# Substitutions in a minibinder against a 4-oxalocrotonate tautomerase domain-containing protein

The target is a bacterial 4-oxalocrotonate tautomerase domain-containing protein.

Target sequence: MPFIHIKSLPFEQPRDISEILQRITEDFSNVSGIDKQHITVTWDLLSAGHYAVAGEVSEFQPESAHPLLVEMLLPDFNSREAIGEYIKAVAESLSRHAQIPINNLFVNCHLARSGQVFDAGEMVHW

Starting binder: DEFERFKAEAEEAFERAGGNPEEENERLLEVVERHPELPRAFLRFIAYVARSSYFKPANLLAQIERAYEAFEEEERRRRRR

Structure prediction before any mutation:
């Protein structure tokens, strides 16, 4: 972990999702100093019309009104300052590589507690 | 100051490792063992970082310093009412 999960509607003008995921991994690793082996990025494309904002739905990912939804998971040893930097790094990288206005992103970060993660065959403690 | 001794030993350990990430991590765990009087939560964090190679080698020392500063700031906040 870090874990970065992105949700969006389908893009009318196609994006190379796989390339964007790789770019986000590189950018985040460079900003955070976290080794890429610990970074996970996923992207879930919602079905057309399966995303409502203020009761309004859309078939395709618009540039406004339906922000891309990003959830991050970080260990709880991260300072508030570091979390803020990591959030900005993801937002800026995603905006640049997916060609989405930065004001149409929503990024939220959750913290994992020590001893509440199972990874690589064992319980993880910090 | 116990943290300043820890930091100095970590810096020396990284210099001796010559940029070898595995050796840096091994030496850092030895430094952790020599400073049991530092806060337990800080030591557990540093041990996790070393065992997992969490940070890139170039960032490791800076992240150690940043973590300790954040720890001290949090302790000051807990003392206020």
């Amino acid at each position: 972990m870090p874990f970065i999960h992105i949700k969006s509607l389908p893009f009318e003008q196609p994006r190379d999702i796989s390339e964007i995921l790789q770019r986000i991994t590189e950018d985040f690793s460079n900003v955070s100093g976290i080794d890429k082996q610990h970074i996970t990025v996923t992207w879930d494309l919602l079905s057309a019309g399966h995303y409502a904002v203020a009761g309004e739905v859309s078939e395709f990912q618009p540039e406004s009104a339906h922000p891309l939804l990003v959830e991050m998971l970080l260990p709880d040893f991260n300072s508030r300052e570091a979390i803020g930097e990591y959030i900005k790094a993801v937002a800026e990288s995603l905006s640049r590589h997916a060609q989405i206005p930065i004001n149409n992103l929503f990024v939220n970060c959750h913290l994992a507690r020590s001893g509440q993660v199972f990874d690589a065959g064992e319980m993880v403690h910090w | 100051d116990e943290f300043e001794r820890f930091k100095a030993e970590a810096e020396e350990a990284f210099e001796r490792a010559g940029g070898n990430p595995e050796e840096e991590n091994e030496r850092l765990l030895e430094v952790v063992e020599r400073h049991p009087e530092l806060p337990r939560a800080f030591l557990r964090f540093i041990a996790y970082v070393a065992r997992s190679s969490y940070f890139k080698p170039a960032n490791l020392l800076a992240q150690i310093e940043r973590a300790y500063e954040a720890f001290e700031e949090e302790e000051r906040r807990r003392r206020r009412r």

Every structure and binding outcome here is computed, and none has been measured.

## Helix 3 and the target's C-terminus

Step 1 is R44→K in the binder's third helix, after which the predicted affinity falls far below that of the starting design. R44 lies against target W126 and hydrogen-bonds to its backbone, whereas the lysine variant cannot be placed reliably on the target. Lysine keeps the positive charge, so charge alone seems not to be what matters here. The starting sequence remains the working design.

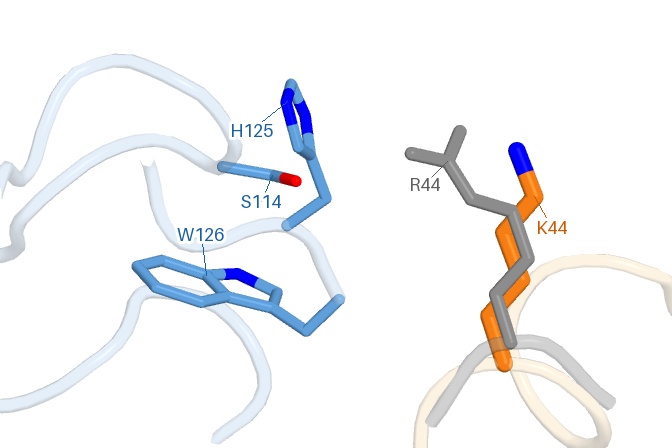
R44→K laid onto the earlier pose, with the old side chain gray, the new one orange, and target S114, H125 and W126 blue. The close-ups each come from a single predicted structure, whose polar contacts are dashed; the discussion ignores those that don't recur across predictions.

## The binder loop and its neighboring helices

Step 2 flags K56→F, Q63→R and R66→K as a probably looser combination in the prediction, and it is dropped. K56, in the loop before helix 4, hydrogen-bonds to target N30 and the backbones of S29 and G33. On helix 4, Q63 bonds to the backbone of target S32, while R66 touches target A82 and forms a salt bridge with E85. The variant has no dependable bound structure. Disturbing these polar contacts is a plausible cause, but no single substitution can be blamed.

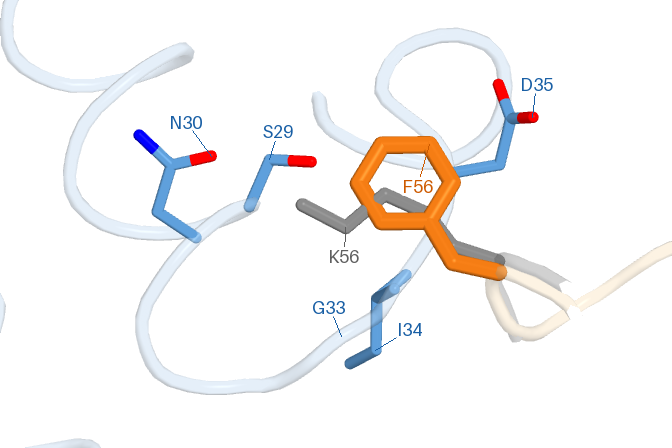
K56→F beside target S29, N30, G33, I34 and D35.

With K56→P alone, step 3 is expected to bind far less avidly than the working design. K56 pairs its backbone with that of target G33, and with proline there is no convincing docked arrangement. Proline lacks an amide hydrogen and restricts the main chain, either of which could upset that pairing. Lysine stays.

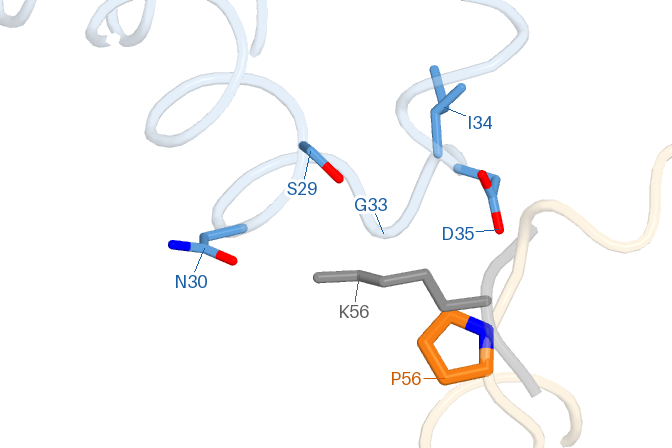
K56→P overlaid on the earlier pose, near target S29, N30 and G33.

Step 4 makes F55→Y in the same loop, and the predicted affinity is much higher. Both rings rest on target I34, but with tyrosine present, binder Y54 gains a hydrogen bond to the backbone of target M1. The added hydroxyl makes no evident bond of its own, so it may act by adjusting how the loop sits. Y55 joins the working design.

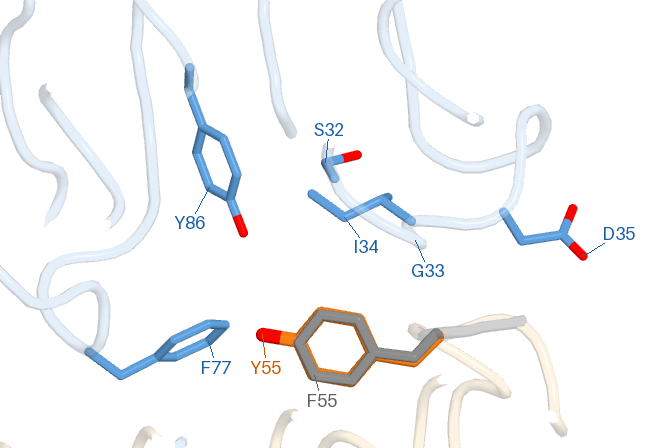
F55→Y among target S32 to D35, F77 and Y86.

Step 5 sets Y55→L against this new working design, and its modelled binding is far inferior. Leucine still reaches target I34, yet binder Y48 loses target V124, binder N59 loses target G33, and binder Q63 no longer bonds to target S32. A broad aromatic ring may position the surrounding interface in a way that a smaller, branched side chain cannot. Y55 is retained.

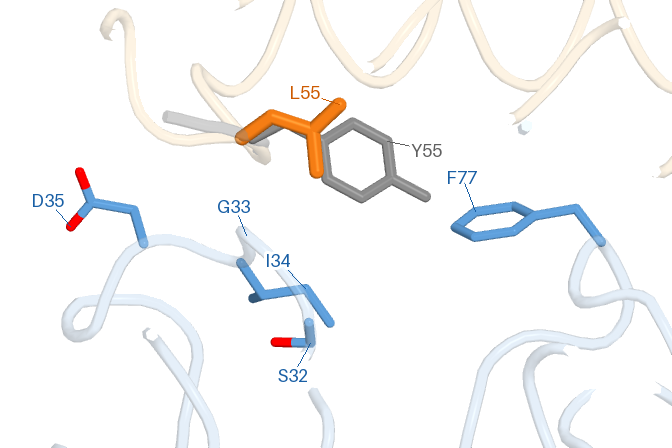
Y55→L with target S32 to D35 and F77.

After L28→I in helix 2, step 6 shows a large loss in predicted affinity and is discarded. Neither residue has a persistent target contact, but binder Q63 loses its bond to target S32 and binder R66 comes off target A82. Isoleucine branches closer to the backbone than leucine does, which could alter the binder's internal packing and shift helix 4.

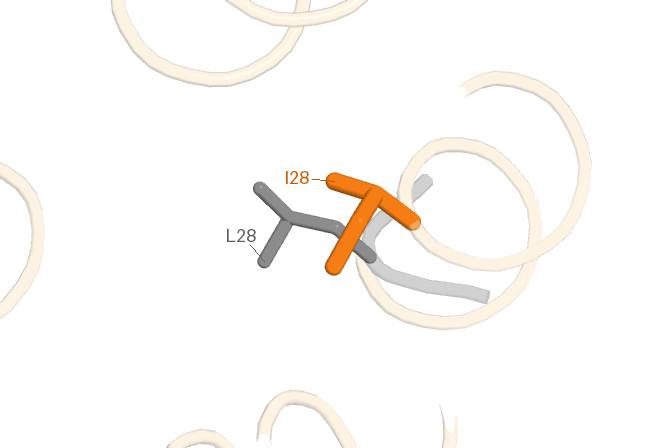
L28→I, with no target residue close enough to draw.

Step 7 combines S52→P, K56→E and N59→A, and is flagged as probably far looser in the prediction. In the working design, S52 at the end of helix 3 bonds through its backbone to target H38, K56 lies against target G33 and D35, and N59 on helix 4 touches target G33. The variant finds no trustworthy placement and is set aside. Proline could distort the helix end and glutamate could repel target D35, though these effects are not separated.

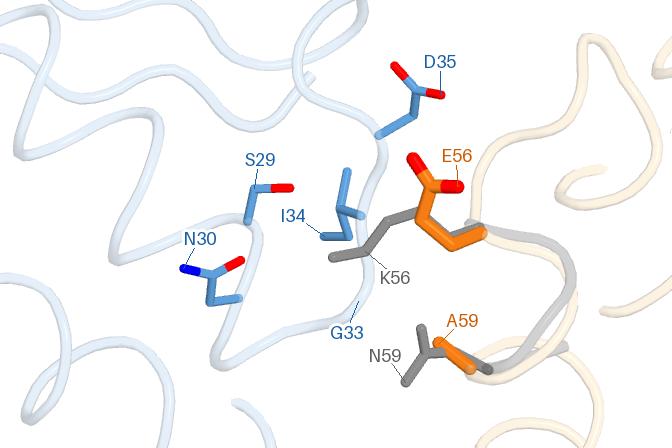
K56→E and N59→A near target S29, N30 and G33 to D35.

The step 8 binder, with R44→L and Y55→V, is predicted to bind far less avidly. By now R44 only grazes target W126, while Y55 still sits on target I34. The variant's binding geometry is uncertain. Losing the ring at 55 would fit the leucine result, but the helix 3 substitution may contribute too. Neither is kept.

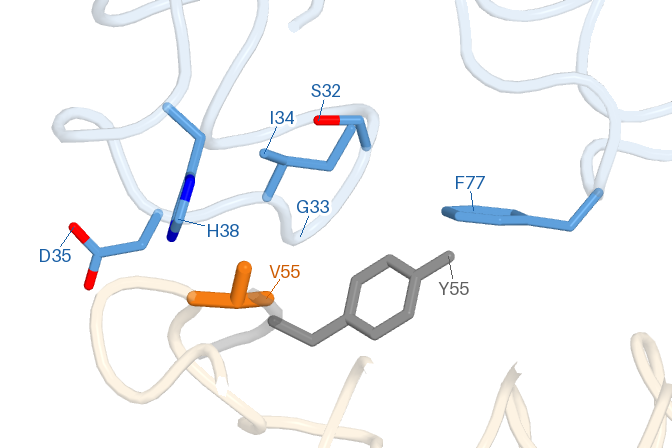
Y55→V superimposed on the earlier pose, with target S32 to D35, H38 and F77.

For K56→H in step 9, the computed affinity seems lower than the working design's. Histidine keeps the backbone pairing with target G33 and adds contact with target I34. It still bonds to target S29, but lysine's bonds to the S29 backbone and to target N30 disappear, as does the bond from binder S53 to target H38. The shorter, stiffer side chain may fit this stretch less comfortably, and K56 stays.

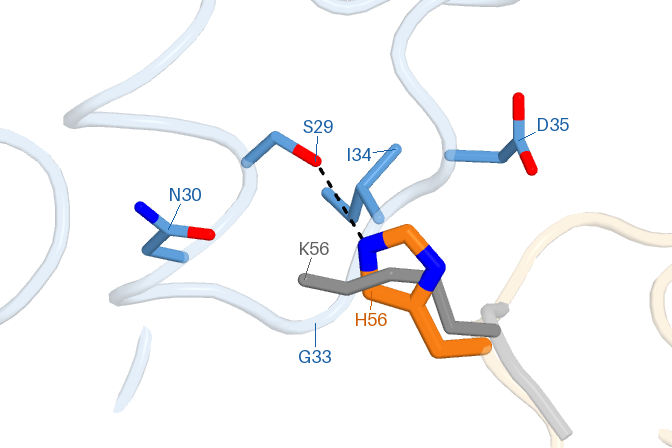
K56→H alongside target S29, N30 and G33 to D35.

## Helices 2 and 3, and the patch around target F77

Step 10 compares E26→R plus L43→R with the working design, and predicted binding is superior. These positions, on helices 2 and 3 respectively, make no lasting contact with the target before or after, so contacts do not explain the gain. The pair makes the binder more positive and replaces a hydrophobic side chain, either of which might matter. Both arginines are carried forward.

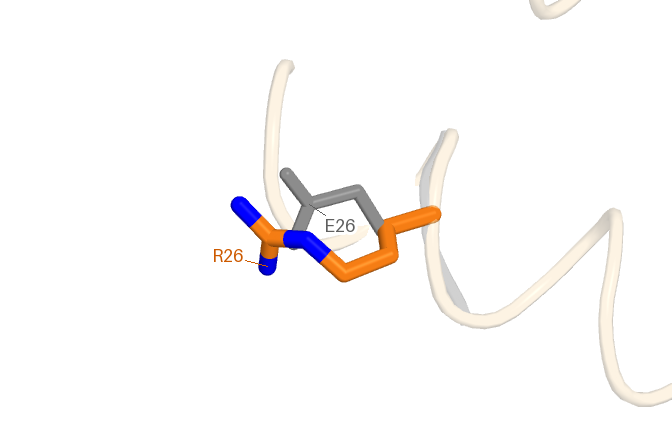
E26→R, with no target residue near enough to be shown.

After F45→M on helix 3, step 11 shows roughly the same predicted affinity as the working design. Methionine lies against target F77 just as phenylalanine does. A flexible hydrophobic chain can apparently stand in for the ring here, but with no clear gain, F45 remains.

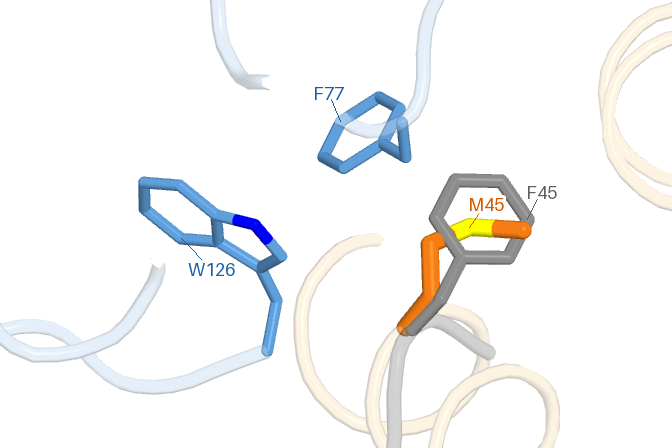
F45→M next to target F77 and W126.

Step 12 flags Y48→H, one turn further along, with a prediction of much looser binding. Y48 spans target F77, V124 and W126, whereas the histidine variant has no well-defined position on the target. Histidine is smaller and more polar, so it probably covers this hydrophobic patch poorly. The working design keeps Y48.

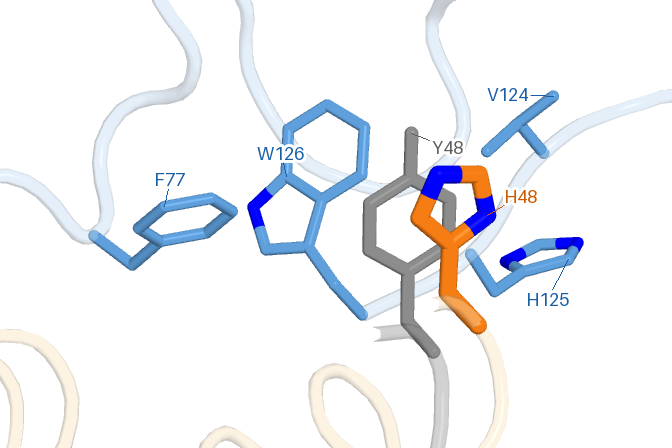
Y48→H facing target F77, V124, H125 and W126.

## Across helix 3, the loop and helix 4

With F45→M, A47→R and K56→H, the step 13 binder is expected to bind far less avidly, and it is not kept. Beforehand, F45 touches target F77, A47 on helix 3 has no regular target partner, and K56 engages target S29, G33 and D35. Afterward, the complex is too uncertain to read contacts from. Histidine at 56 is already unfavorable alone, but the larger drop cannot be assigned to any one substitution.

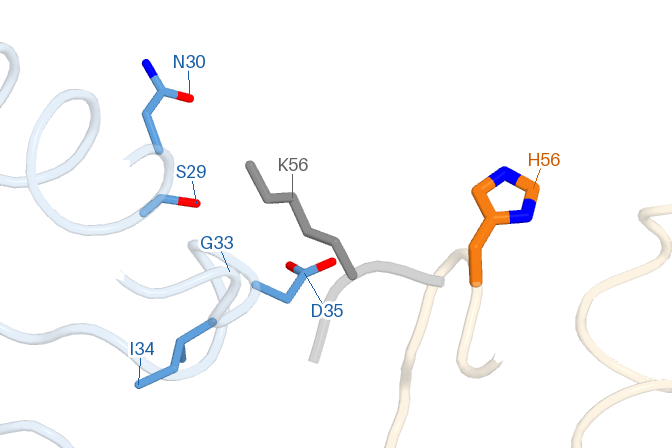
K56→H placed on the earlier pose, beside target S29, N30 and G33 to D35.

Step 14 pairs K56→H with Q63→N, and the modelled affinity appears lower. Asparagine, though shorter than glutamine, preserves the bond to the backbone of target S32. Histidine again changes the bond to target S29 and adds contact with target I34, and binder S53 again loses its bond to target H38. Binder E69 also ends up near target E81, a potentially repulsive pairing. The resemblance to step 9 suggests that histidine contributes, and the working design is unchanged.

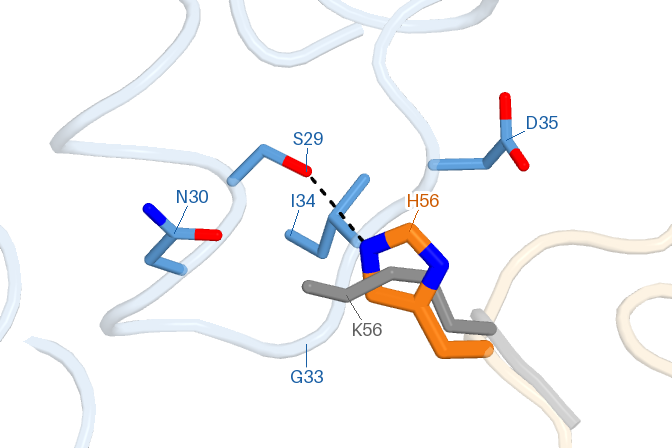
K56→H shown with target S29, G33, I34 and D35.

Step 15 weighs F45→L, Y55→M and Q63→H against the working design, and its predicted binding is far inferior. Binder F45 ordinarily meets target F77, Y55 covers target G33 and I34, and Q63 bonds to target S32. No reliable complex emerges for the variant, which is dropped. This is another poor result without a ring at 55, although the accompanying substitutions prevent a firm attribution.

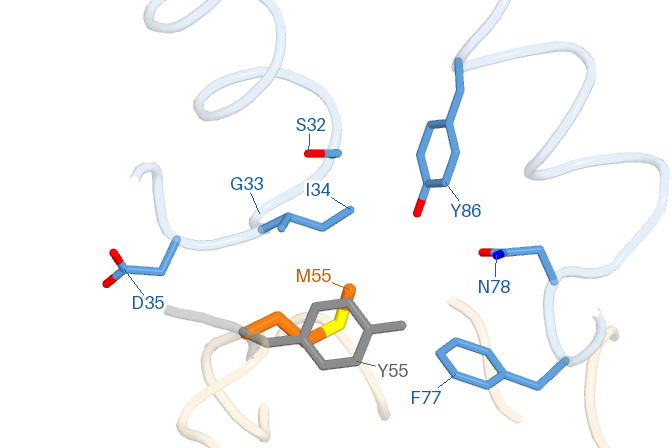
Y55→M among target S32 to D35, F77, N78 and Y86.

After E15→V, R44→S and A67→G, step 16 shows a gain in predicted affinity. Position 15 on helix 1 has no consistent target contact in either form. Position 44 only brushes target W126, and position 67 on helix 4 only brushes target F77, both before and after.

The new contacts arise further along helix 4, where A70 meets target N78, and E73 rests on target S79 and bonds to the backbone of target R80. Removing the methyl group at 67 might let the helix settle closer, but no variant tests that alone. All three substitutions enter the working design, which also shows that arginine at 44 is dispensable in this setting.

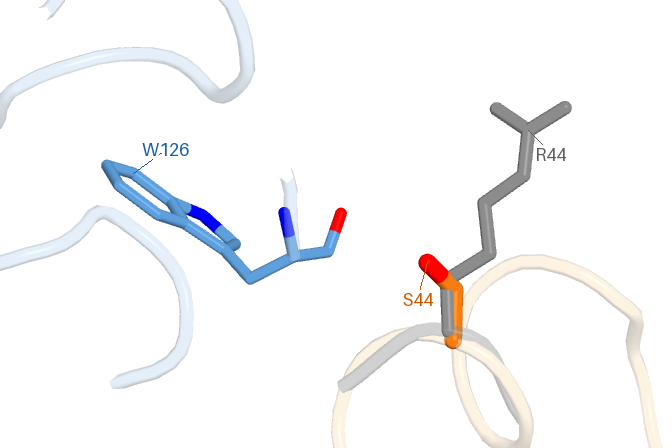
R44→S beside target W126.

Step 17 brings F45→M with K56→L, flagged as probably looser in the prediction. Methionine keeps contact with target F77, and leucine keeps both the backbone pairing with target G33 and the packing against G33 and D35. Leucine has no polar tip, however, and the bond to the target S29 backbone is gone, along with the newly gained contacts of binder A70 and E73. Since F45→M alone is about neutral in step 11, leucine is the likelier cause. Neither is adopted.

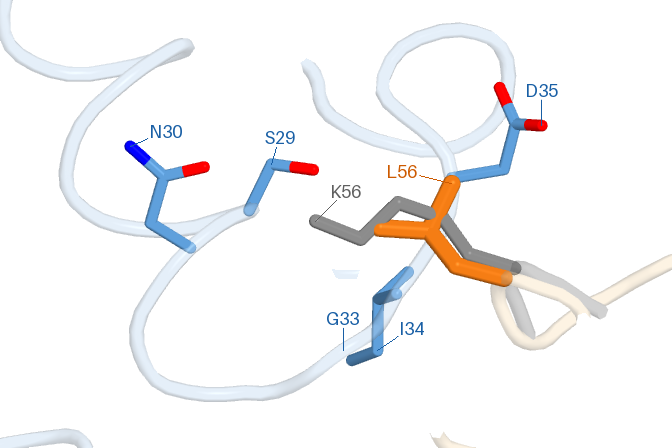
K56→L near target S29, N30 and G33 to D35.

With F45→M and K56→H, the step 18 binder is predicted to bind far less avidly than the working design, which stays as it is. M45 still touches target F77. H56 pairs with target G33, touches target I34 and D35, and bonds to target S29 in place of lysine's bond to that residue's backbone. The direction matches the other H56 variants, but these modest contact changes do not explain the size of the loss.

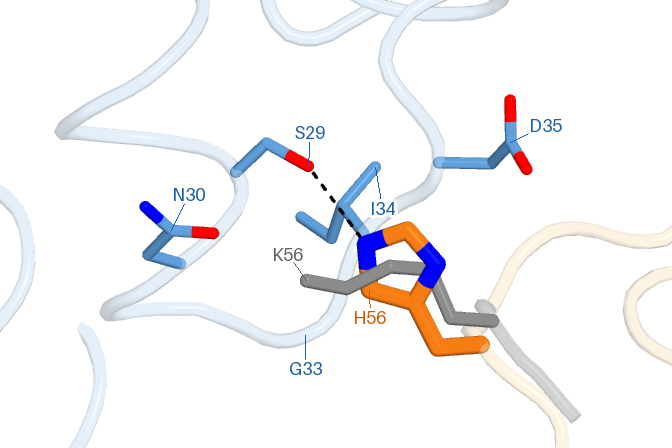
K56→H against target S29, N30, G33, I34 and D35.

## The interface as a whole

The best design comes from step 16 and is predicted to bind far better than the start. It carries E15→V, E26→R, L43→R, R44→S, F55→Y and A67→G.

Final binder: DEFERFKAEAEEAFVRAGGNPEEENRRLLEVVERHPELPRAFRSFIAYVARSSYYKPANLLAQIERGYEAFEEEERRRRRR

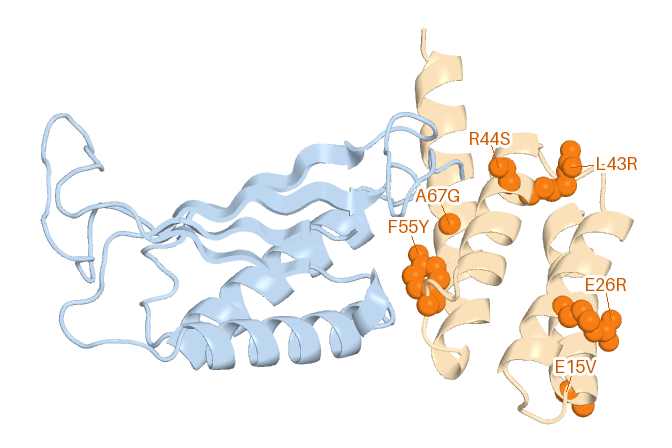
The whole final complex, with the target pale blue, the binder pale orange, and side chains that differ from the start as orange spheres.

The predictions favor a binder loop fitted closely along target S29 to H38. Tyrosine is preferred at binder position 55, over target I34, and is the only gain traced to a single substitution. Lysine is preferred at 56, probably because its long chain and polar tip can reach the target S29 backbone. Binder Y54, never varied, touches target I34, H38 and F77 and bonds to the backbones of target M1 and D35, while the backbones of binder S52 and S53 hold target H38.

On helix 3, the predictions favor tyrosine at 48 across target F77, V124 and W126, and a hydrophobic side chain at 45, where phenylalanine and methionine perform similarly when compared alone. Helix 4 supplies an amide at 63 for the target S32 backbone, arginine at 66 for target E85, and A70 and E73 along target F77 to R80.

The predictions argue against aliphatic residues at binder position 55, histidine at 48, and replacing K56, most clearly with proline or histidine. Conservative substitutions also deserve caution, since R44→K and L28→I each carry a large predicted cost. Positions with little or no target contact can help as well, but those gains come in groups and are best carried forward together.